The starting design is an antibody Fv that sits against its target mainly through CDR-H3, CDR-L1 and CDR-L3. The target is an alkaline proteinase inhibitor/outer membrane lipoprotein Omp19 domain-containing protein from Hyphomicrobiales.

Target: MSVARLLRTCFIQAPLIPFAMLAALSAEPAGADEPLAKVIADGKPWEMFVVKRRASNILVFRPDGGGTISDGLASIHPTWRAVPGGICVRPKPGDAERCLDLARTKDGIAASQNGRTVWVLKR

Starting design: VH: EVKLEESGGGLVQPGGSMKLSCVASGITISNYWLSWVRQSPEKGLEWVAEIMSKSYNYATHYAASVKGRFTISRDDSKSSVYLQMNNLRPEDTGIYYCTTYILTSRLMSYWGQGTSLTVSS VL: DIVLTQSPASLAVSLGQRATISCRASESVNDIGFNYLNWFQQRPGQPPKLLIYAASNLASGVPARFSGSGSGTDFSLNIHPMEEDDTAMYFCQQNKDMPATFGGGTKLEIK

The predicted pose of the binder on its target:
Amino acid sequence: MSVARLLRTCFIQAPLIPFAMLAALSAEPAGADEPLAKVIADGKPWEMFVVKRRASNILVFRPDGGGTISDGLASIHPTWRAVPGGICVRPKPGDAERCLDLARTKDGIAASQNGRTVWVLKR
Amino acid sequence: EVKLEESGGGLVQPGGSMKLSCVASGITISNYWLSWVRQSPEKGLEWVAEIMSKSYNYATHYAASVKGRFTISRDDSKSSVYLQMNNLRPEDTGIYYCTTYILTSRLMSYWGQGTSLTVSS
Amino acid sequence: DIVLTQSPASLAVSLGQRATISCRASESVNDIGFNYLNWFQQRPGQPPKLLIYAASNLASGVPARFSGSGSGTDFSLNIHPMEEDDTAMYFCQQNKDMPATFGGGTKLEIK
């Protein structure tokens, strides 16, 4: 029952974004200094929309390099690290890392691999 | 307790039209994505169409075999979802189930009892 | 589309024994550590009912004699001990990629 309600919370991220500065796939409106991996990893939930699935997970990454990704029923506890222009995520100990390029967009933070967006993080 | 009840199936000739309905109780469907899945002896279980919730602008998606002929819609105030089927073909014959996803998982958790459609001369 | 191949197509198992049903995916259904492979039971005259989600998690109200295992492309549903009420069709289903797809089914009955 409560899984569906987690997805409705906190999708209002647009009130401070000027329309003219949100052209598709544009970087931040003005001179952002902070790596996007660190912006993501603030310990608070993100909607992680998975493009190929047309569905969302709930992602929480913490400053200590840990996190949780939940599909509403099951959870995994990945680790992450910041890299230039992106983030690398290890789903569990022993797994290969998956490294993604990060960019701000009008819809949130896009994560890309080989030039193709695979996730959009929304808040 | 969640219950989905389909209706509107029957016998129809090729090229005809039919509209299926699904009424939900025990849940507030405005928060759910809904879909139709059909079952036939020849093709087994086959996803047909889906409609997302209001917060996703009621976006719709269709299986390639029905795109352009079928239209899924919903009326949240009546706790209902519909499937308008046009230009029906014999291969559309089957039992049509209404389903709900658990929203983020795309997990088909609740199913109705199904309504039977036969497309035959 | 991801094709799911189930085996066997039909299976008869004595009461109290173990039934094992296999599902092979044409490509991995794993994404970021989730195996998006589910199992459904369909008793005669009834709709499908969710048994197992994400490869190995029991759905609410499903008896512990059902279990799921596997990862990537190869998955199994295990029923032990077999009971009379388990006579049904069993389907695997993937929800990793759209469109969602189902296996062809396995008919399970008492020997």

All structures and outcomes here are computed, and none is confirmed by experiment. Numbering is sequential along each chain shown. Binder residues are marked VH or VL; unmarked residues belong to the target. Each variant is built on the incumbent, the best design so far.

## Variant 1

Problem: VL Asp31 forms a salt bridge with Arg98, VL Tyr36 rests on Arg53, and VL Tyr53 on Leu73. Should the combination of VL D31E, Y36S and Y53W be avoided?

Solution: Yes, predicted binding drops, so the start remains the incumbent. The glutamate keeps the bridge and reaches Val50 and Trp119, and the tryptophan adds Ala74, but the serine loses Arg53 and the pose shifts. Losing the tyrosine's support may outweigh the additions.

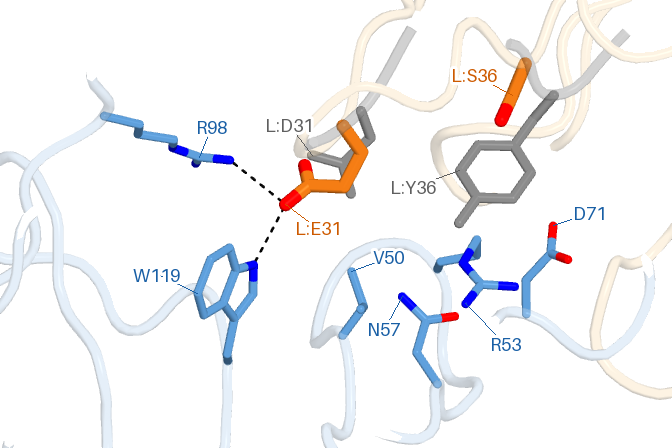
VL D31E and Y36S near Arg53, Arg98 and Trp119, with old side chains gray, new ones orange and target residues blue. Each close-up shows one of several predicted models, with close polar atoms joined by dashes; the discussion ignores those that don't recur across predictions.

## Variant 2

Problem: VH Asn31 has no lasting contact, and VL Lys96 lies near the like-charged Lys52. Should VH N31D with VL K96R be considered a gain-of-binding variant?

Solution: No, the predicted effect is neutral, and neither swap is kept. Although the pose shifts, the aspartate finds no partner and the arginine leaves a positive charge beside Lys52.

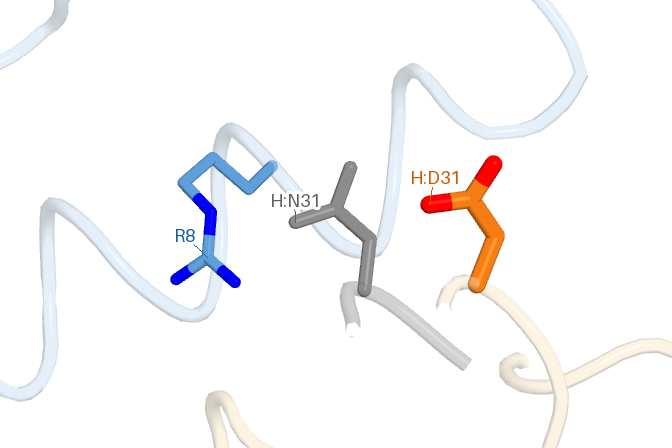
VH N31D shown with the target's Arg8.

## Variant 3

Problem: In CDR-L1, VL Phe34 covers a patch including Ile69, Ala74 and Ile76, while VL Tyr36 touches Arg53. Describe how the VL F34A, Y36K variant binds compared with the incumbent.

Solution: It is predicted to bind far more weakly and is dropped. No reliable pose emerges. Alanine probably cannot fill the ring's hydrophobic site, though the two swaps are not separated.

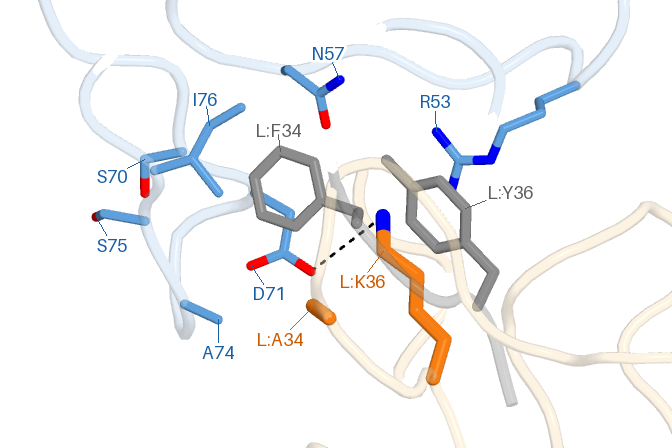
VL F34A and Y36K with Arg53, Asp71, Ala74 and Ile76.

## Variant 4

Problem: In CDR-H3, VH Leu103 touches Leu7, and VH Thr104 touches Ser56 and hydrogen-bonds to the Asp71 backbone. Would VH L103F with T104D bind less well than the incumbent?

Solution: No, it is expected to bind about as well; the incumbent stays. The pose shifts, both new side chains only graze the target, and VL Asn95 loses its hydrogen bond to Arg53. The contacts do not explain why this costs so little.

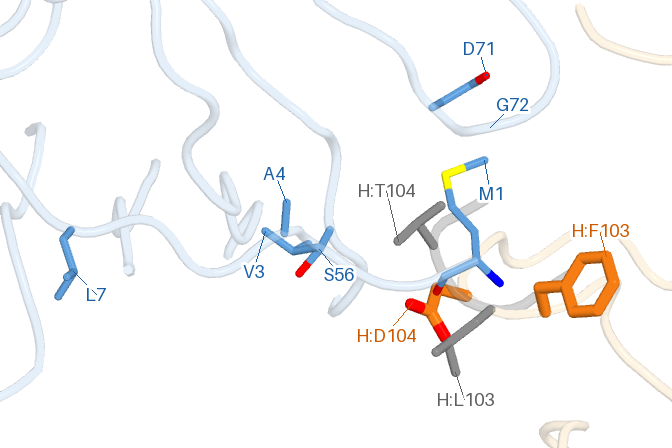
VH L103F and T104D with Met1, Leu7, Ser56 and Asp71.

## Variant 5

Problem: VH Tyr56 in CDR-H2 hydrogen-bonds to Glu47, and VL Asn95 in CDR-L3 bonds through its backbone to Arg53. Should VH Y56R with VL N95D be avoided?

Solution: No, the pair boosts predicted binding and joins the incumbent. The arginine forms a salt bridge with Glu47, and the aspartate adds one with Arg53 while keeping the backbone bond. Matching these charges plausibly outweighs a lost bridge between VL Asp97 and Lys52.

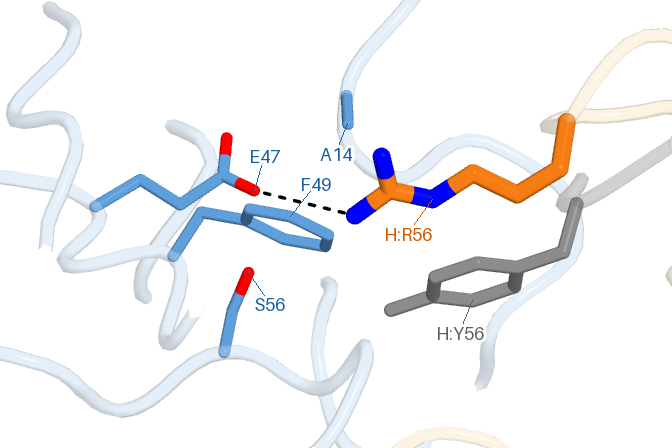
VH Y56R with Glu47, Phe49 and Ser56.

## Variant 6

Problem: VL Ile32 nestles against Ile76 and Trp119, and VL Asp97 touches Lys52. Should VL I32P with D97G count as a gain-of-binding variant?

Solution: No, it is predicted to lose binding heavily and is discarded. Its pose is too uncertain to read. Proline restricts a backbone and glycine loosens it, so either loop may lose its shape as well as its packing.

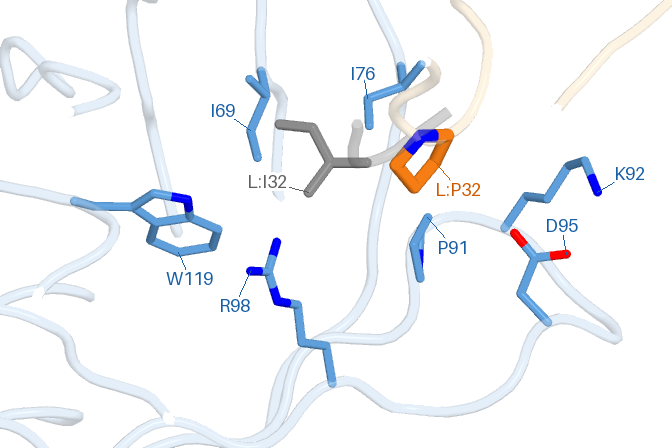
VL I32P laid onto the earlier design's pose, with Ile69, Ile76 and Trp119.

## Variant 7

Problem: VL Tyr36 leans on Arg53, VL Lys96 grazes Lys52 and Arg53, and VL Asp97 touches Lys52. Describe how the VL Y36R, K96R, D97E variant binds compared with the incumbent.

Solution: As modelled, it binds more tightly, and all three swaps carry forward. VL Arg36 still lies against Arg53 despite their like charges, and adds a salt bridge to Asp71 and a hydrogen bond to the target's Asn57. The longer VL Glu97 bridges to Lys52. These pairings are the likely gains, since VL K96R again leaves a positive charge near Lys52.

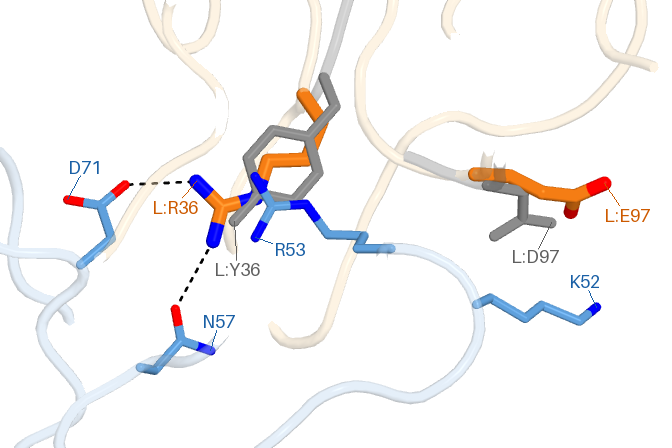
VL Y36R and D97E with the target's Lys52, Arg53, Asn57 and Asp71.

## Variant 8

Problem: VH Trp33 covers Arg54 and Ala55, and VH Ser105 brushes Asp71 and nearby residues. VL Met98 touches Arg53 and Arg54 and shares a backbone hydrogen bond with Lys52. Would VH W33Y and S105Q with VL M98I bind less well than the incumbent?

Solution: No, predicted binding is about equal, and nothing is adopted. The tyrosine and glutamine hydrogen-bond to the backbones of Arg54 and Asp71, respectively, and the isoleucine preserves the methionine's contacts. New bonds may simply offset lost packing.

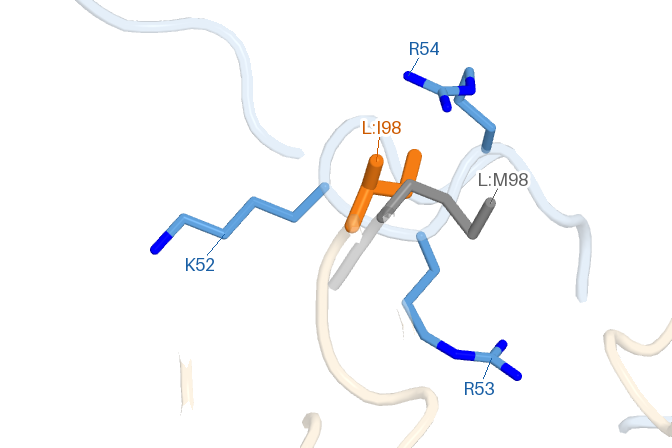
VL M98I with Lys52, Arg53 and Arg54.

## Variant 9

Problem: VH Trp33 in CDR-H1 covers Arg54 and Ala55, while VH Tyr101 in CDR-H3 has no stable contact. Should VH W33I with Y101A be avoided?

Solution: No, predicted binding improves, making this the incumbent. The isoleucine only skims Arg54, the alanine finds no partner, and VH Arg56 loses its Glu47 bridge. However, VH Leu103 now packs against Ser56 and bonds to it backbone to backbone. Removing bulk may let CDR-H3 settle against this strand.

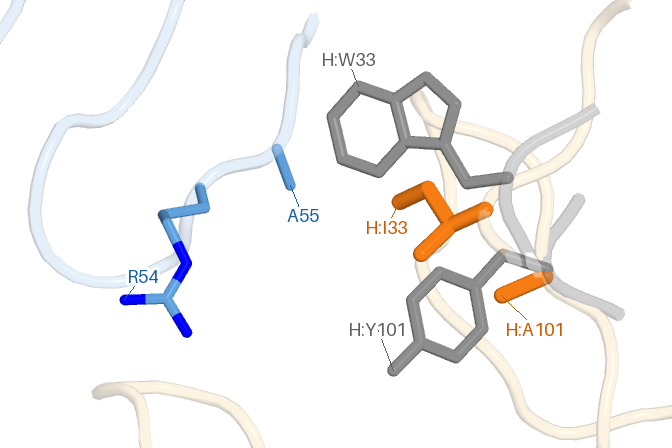
VH W33I and Y101A with Arg54 and Ala55.

## Variant 10

Problem: VH Met52 touches Arg54, VL Arg36 bridges to Asp71, and VL Asp95 to Arg53. Is VH M52S with VL R36Y and D95F a gain-of-binding variant?

Solution: No, it loses predicted binding and is set aside. Both rings lie against Arg53, but the two salt bridges vanish and the serine loses Arg54. Aromatic packing seems a poor substitute for charge pairing here, though any of the swaps could contribute.

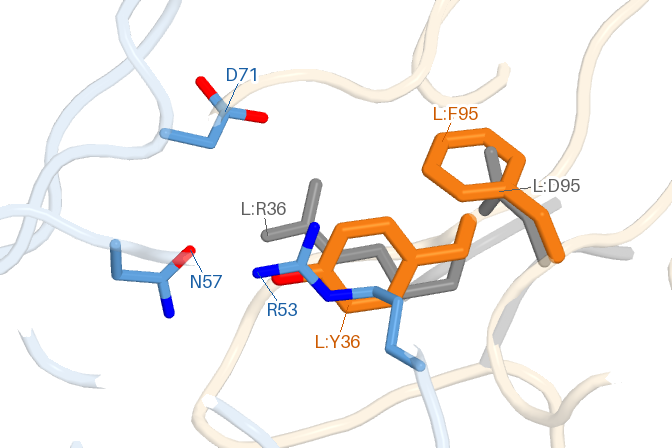
VL R36Y and D95F with the target's Arg53, Asn57 and Asp71.

## Variant 11

Problem: VH Arg56 now rests on Phe49, and VL Arg36 contacts Arg53 and Asp71. Describe how VH R56Y with VL R36Y binds compared with the incumbent.

Solution: It is expected to bind more weakly, so both arginines stay. VH Tyr56 keeps Phe49 and adds hydrogen bonds to Glu47 and Ser56, whereas VL Tyr36 retains only Arg53. The missing Asp71 bridge is the likelier cause.

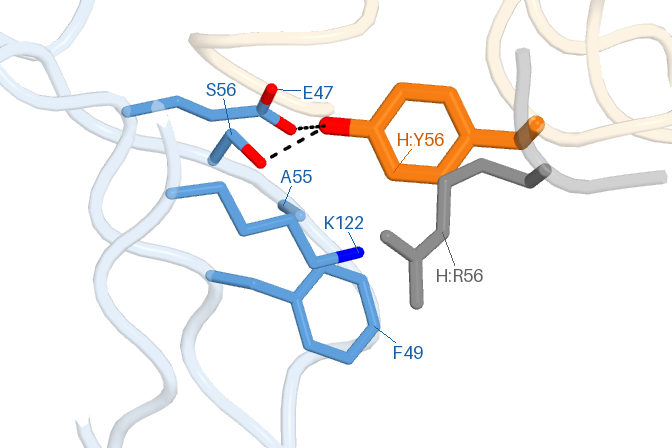
VH R56Y with Glu47, Phe49 and Ser56.

## Variant 12

Problem: VL Ile32 sits among Ile69, Val89 and Trp119, and the framework's VL Tyr53 touches Leu73. Would VL I32L with Y53F bind less well than the incumbent?

Solution: No, it is predicted to bind about as well, and the incumbent holds. The leucine keeps only Trp119, and the phenylalanine keeps Leu73. Both swaps apparently preserve enough hydrophobic contact.

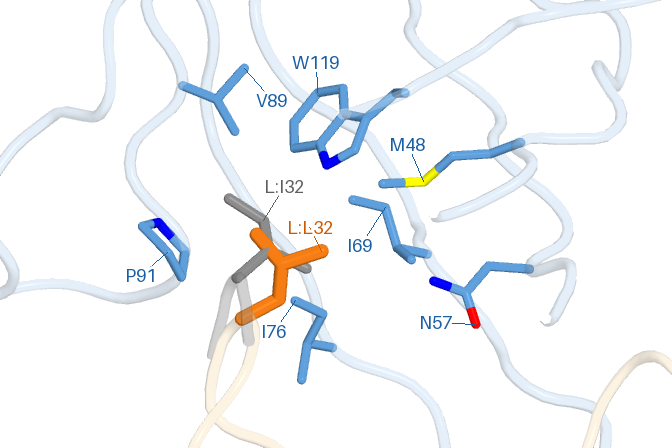
VL I32L with Ile69, Val89 and Trp119.

## Variant 13

Problem: VH Arg56 lies on Phe49, and VL Asn57 in CDR-L2 just reaches Ala74. Should VH R56T with VL N57H be avoided?

Solution: Not necessarily; the pair is computed to be neutral, though it is not kept. The threonine loses Phe49, while the histidine settles on Ala74. Either VH Arg56 matters little in this incumbent or other gains compensate.

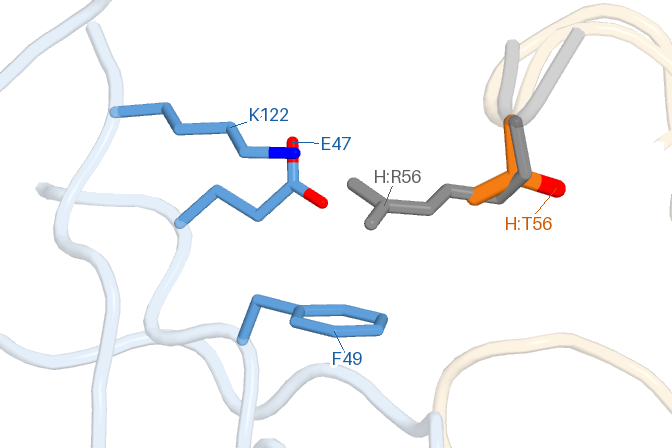
VH R56T with Glu47, Phe49 and Lys122.

## Variant 14

Problem: VH Glu50 bridges to Arg54, VL Phe34 covers Ile69 and Ala74 through Ile76, and VL Tyr53 touches Leu73. Should VH E50Q with VL F34D and Y53R be considered a gain-of-binding variant?

Solution: No, predicted binding falls sharply, and it is dropped. The glutamine gives up the Arg54 bridge, and the aspartate replaces hydrophobic packing with a negative charge near Asp71. These costs probably overwhelm the new bridge from VL Arg53 to Asp71.

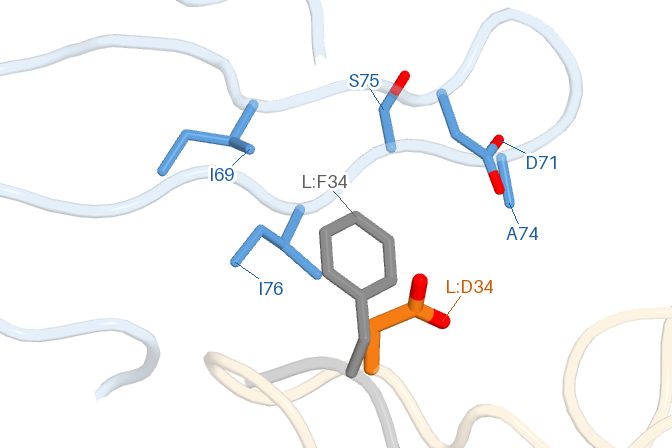
VL F34D with Ile69, Asp71, Ala74 and Ile76.

## Variant 15

Problem: VH Leu107 touches Leu73, and VL Arg36 lies against Arg53 while bridging to Asp71. Describe how VH L107P with VL R36K binds compared with the incumbent.

Solution: Its modelled binding is weaker, so the incumbent stands. Both positions keep their partners, but VH Leu103, Thr104 and Ser105 lose contacts with Ser56, Asp71 and Arg53, respectively. Proline may distort CDR-H3, or lysine may replace arginine imperfectly.

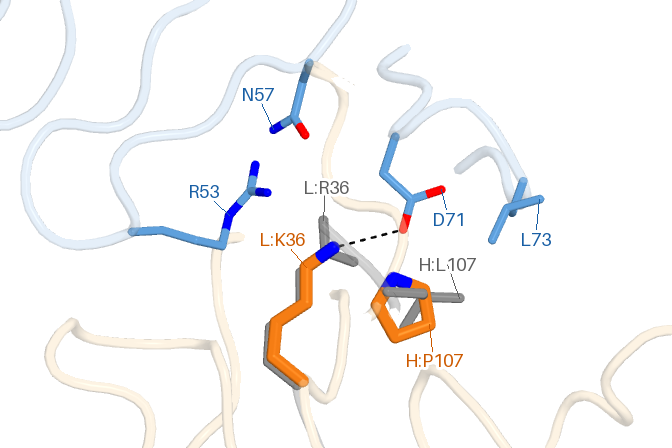
VL R36K and VH L107P with Arg53, Asp71 and Leu73.

## What the predictions favor

The best design is variant 9, predicted to bind far better than the start. It carries VH W33I, Y56R and Y101A, and VL Y36R, N95D, K96R and D97E.

Final design: VH: EVKLEESGGGLVQPGGSMKLSCVASGITISNYILSWVRQSPEKGLEWVAEIMSKSRNYATHYAASVKGRFTISRDDSKSSVYLQMNNLRPEDTGIYYCTTAILTSRLMSYWGQGTSLTVSS VL: DIVLTQSPASLAVSLGQRATISCRASESVNDIGFNRLNWFQQRPGQPPKLLIYAASNLASGVPARFSGSGSGTDFSLNIHPMEEDDTAMYFCQQDREMPATFGGGTKLEIK

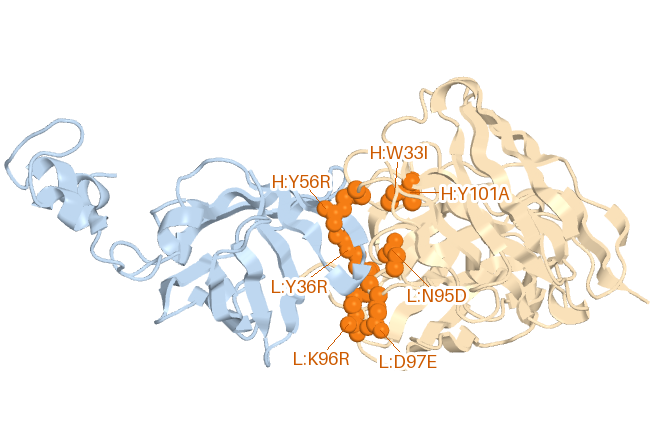
The final complex, with the target pale blue, the binder pale orange and side chains that differ from the start as orange spheres.

The predictions favor acids facing the target's basic stretch: VL Glu97 for Lys52, VL Asp95 for Arg53 and VH Glu50 for Arg54. Alongside them, VL Arg36 both packs against Arg53 and pairs with Asp71. The target's nonpolar surface suits hydrophobic side chains, with VL Phe34 over Ile69 and Ile76, isoleucine or leucine at VL 32 against Trp119, and VH Leu107 and an aromatic at VL 53 on Leu73. Smaller residues at VH 33 and 101, tested together, appear to help CDR-H3 bond to the target's backbone, while VH 56 seems more tolerant.

Because the swaps come in groups, individual roles remain inferences. With that caution, the predictions argue against shrinking or charging VL Phe34, giving up the salt bridges at VL 36, VL 95 and VH 50, and putting proline or glycine at the contacting loop positions where they are tried.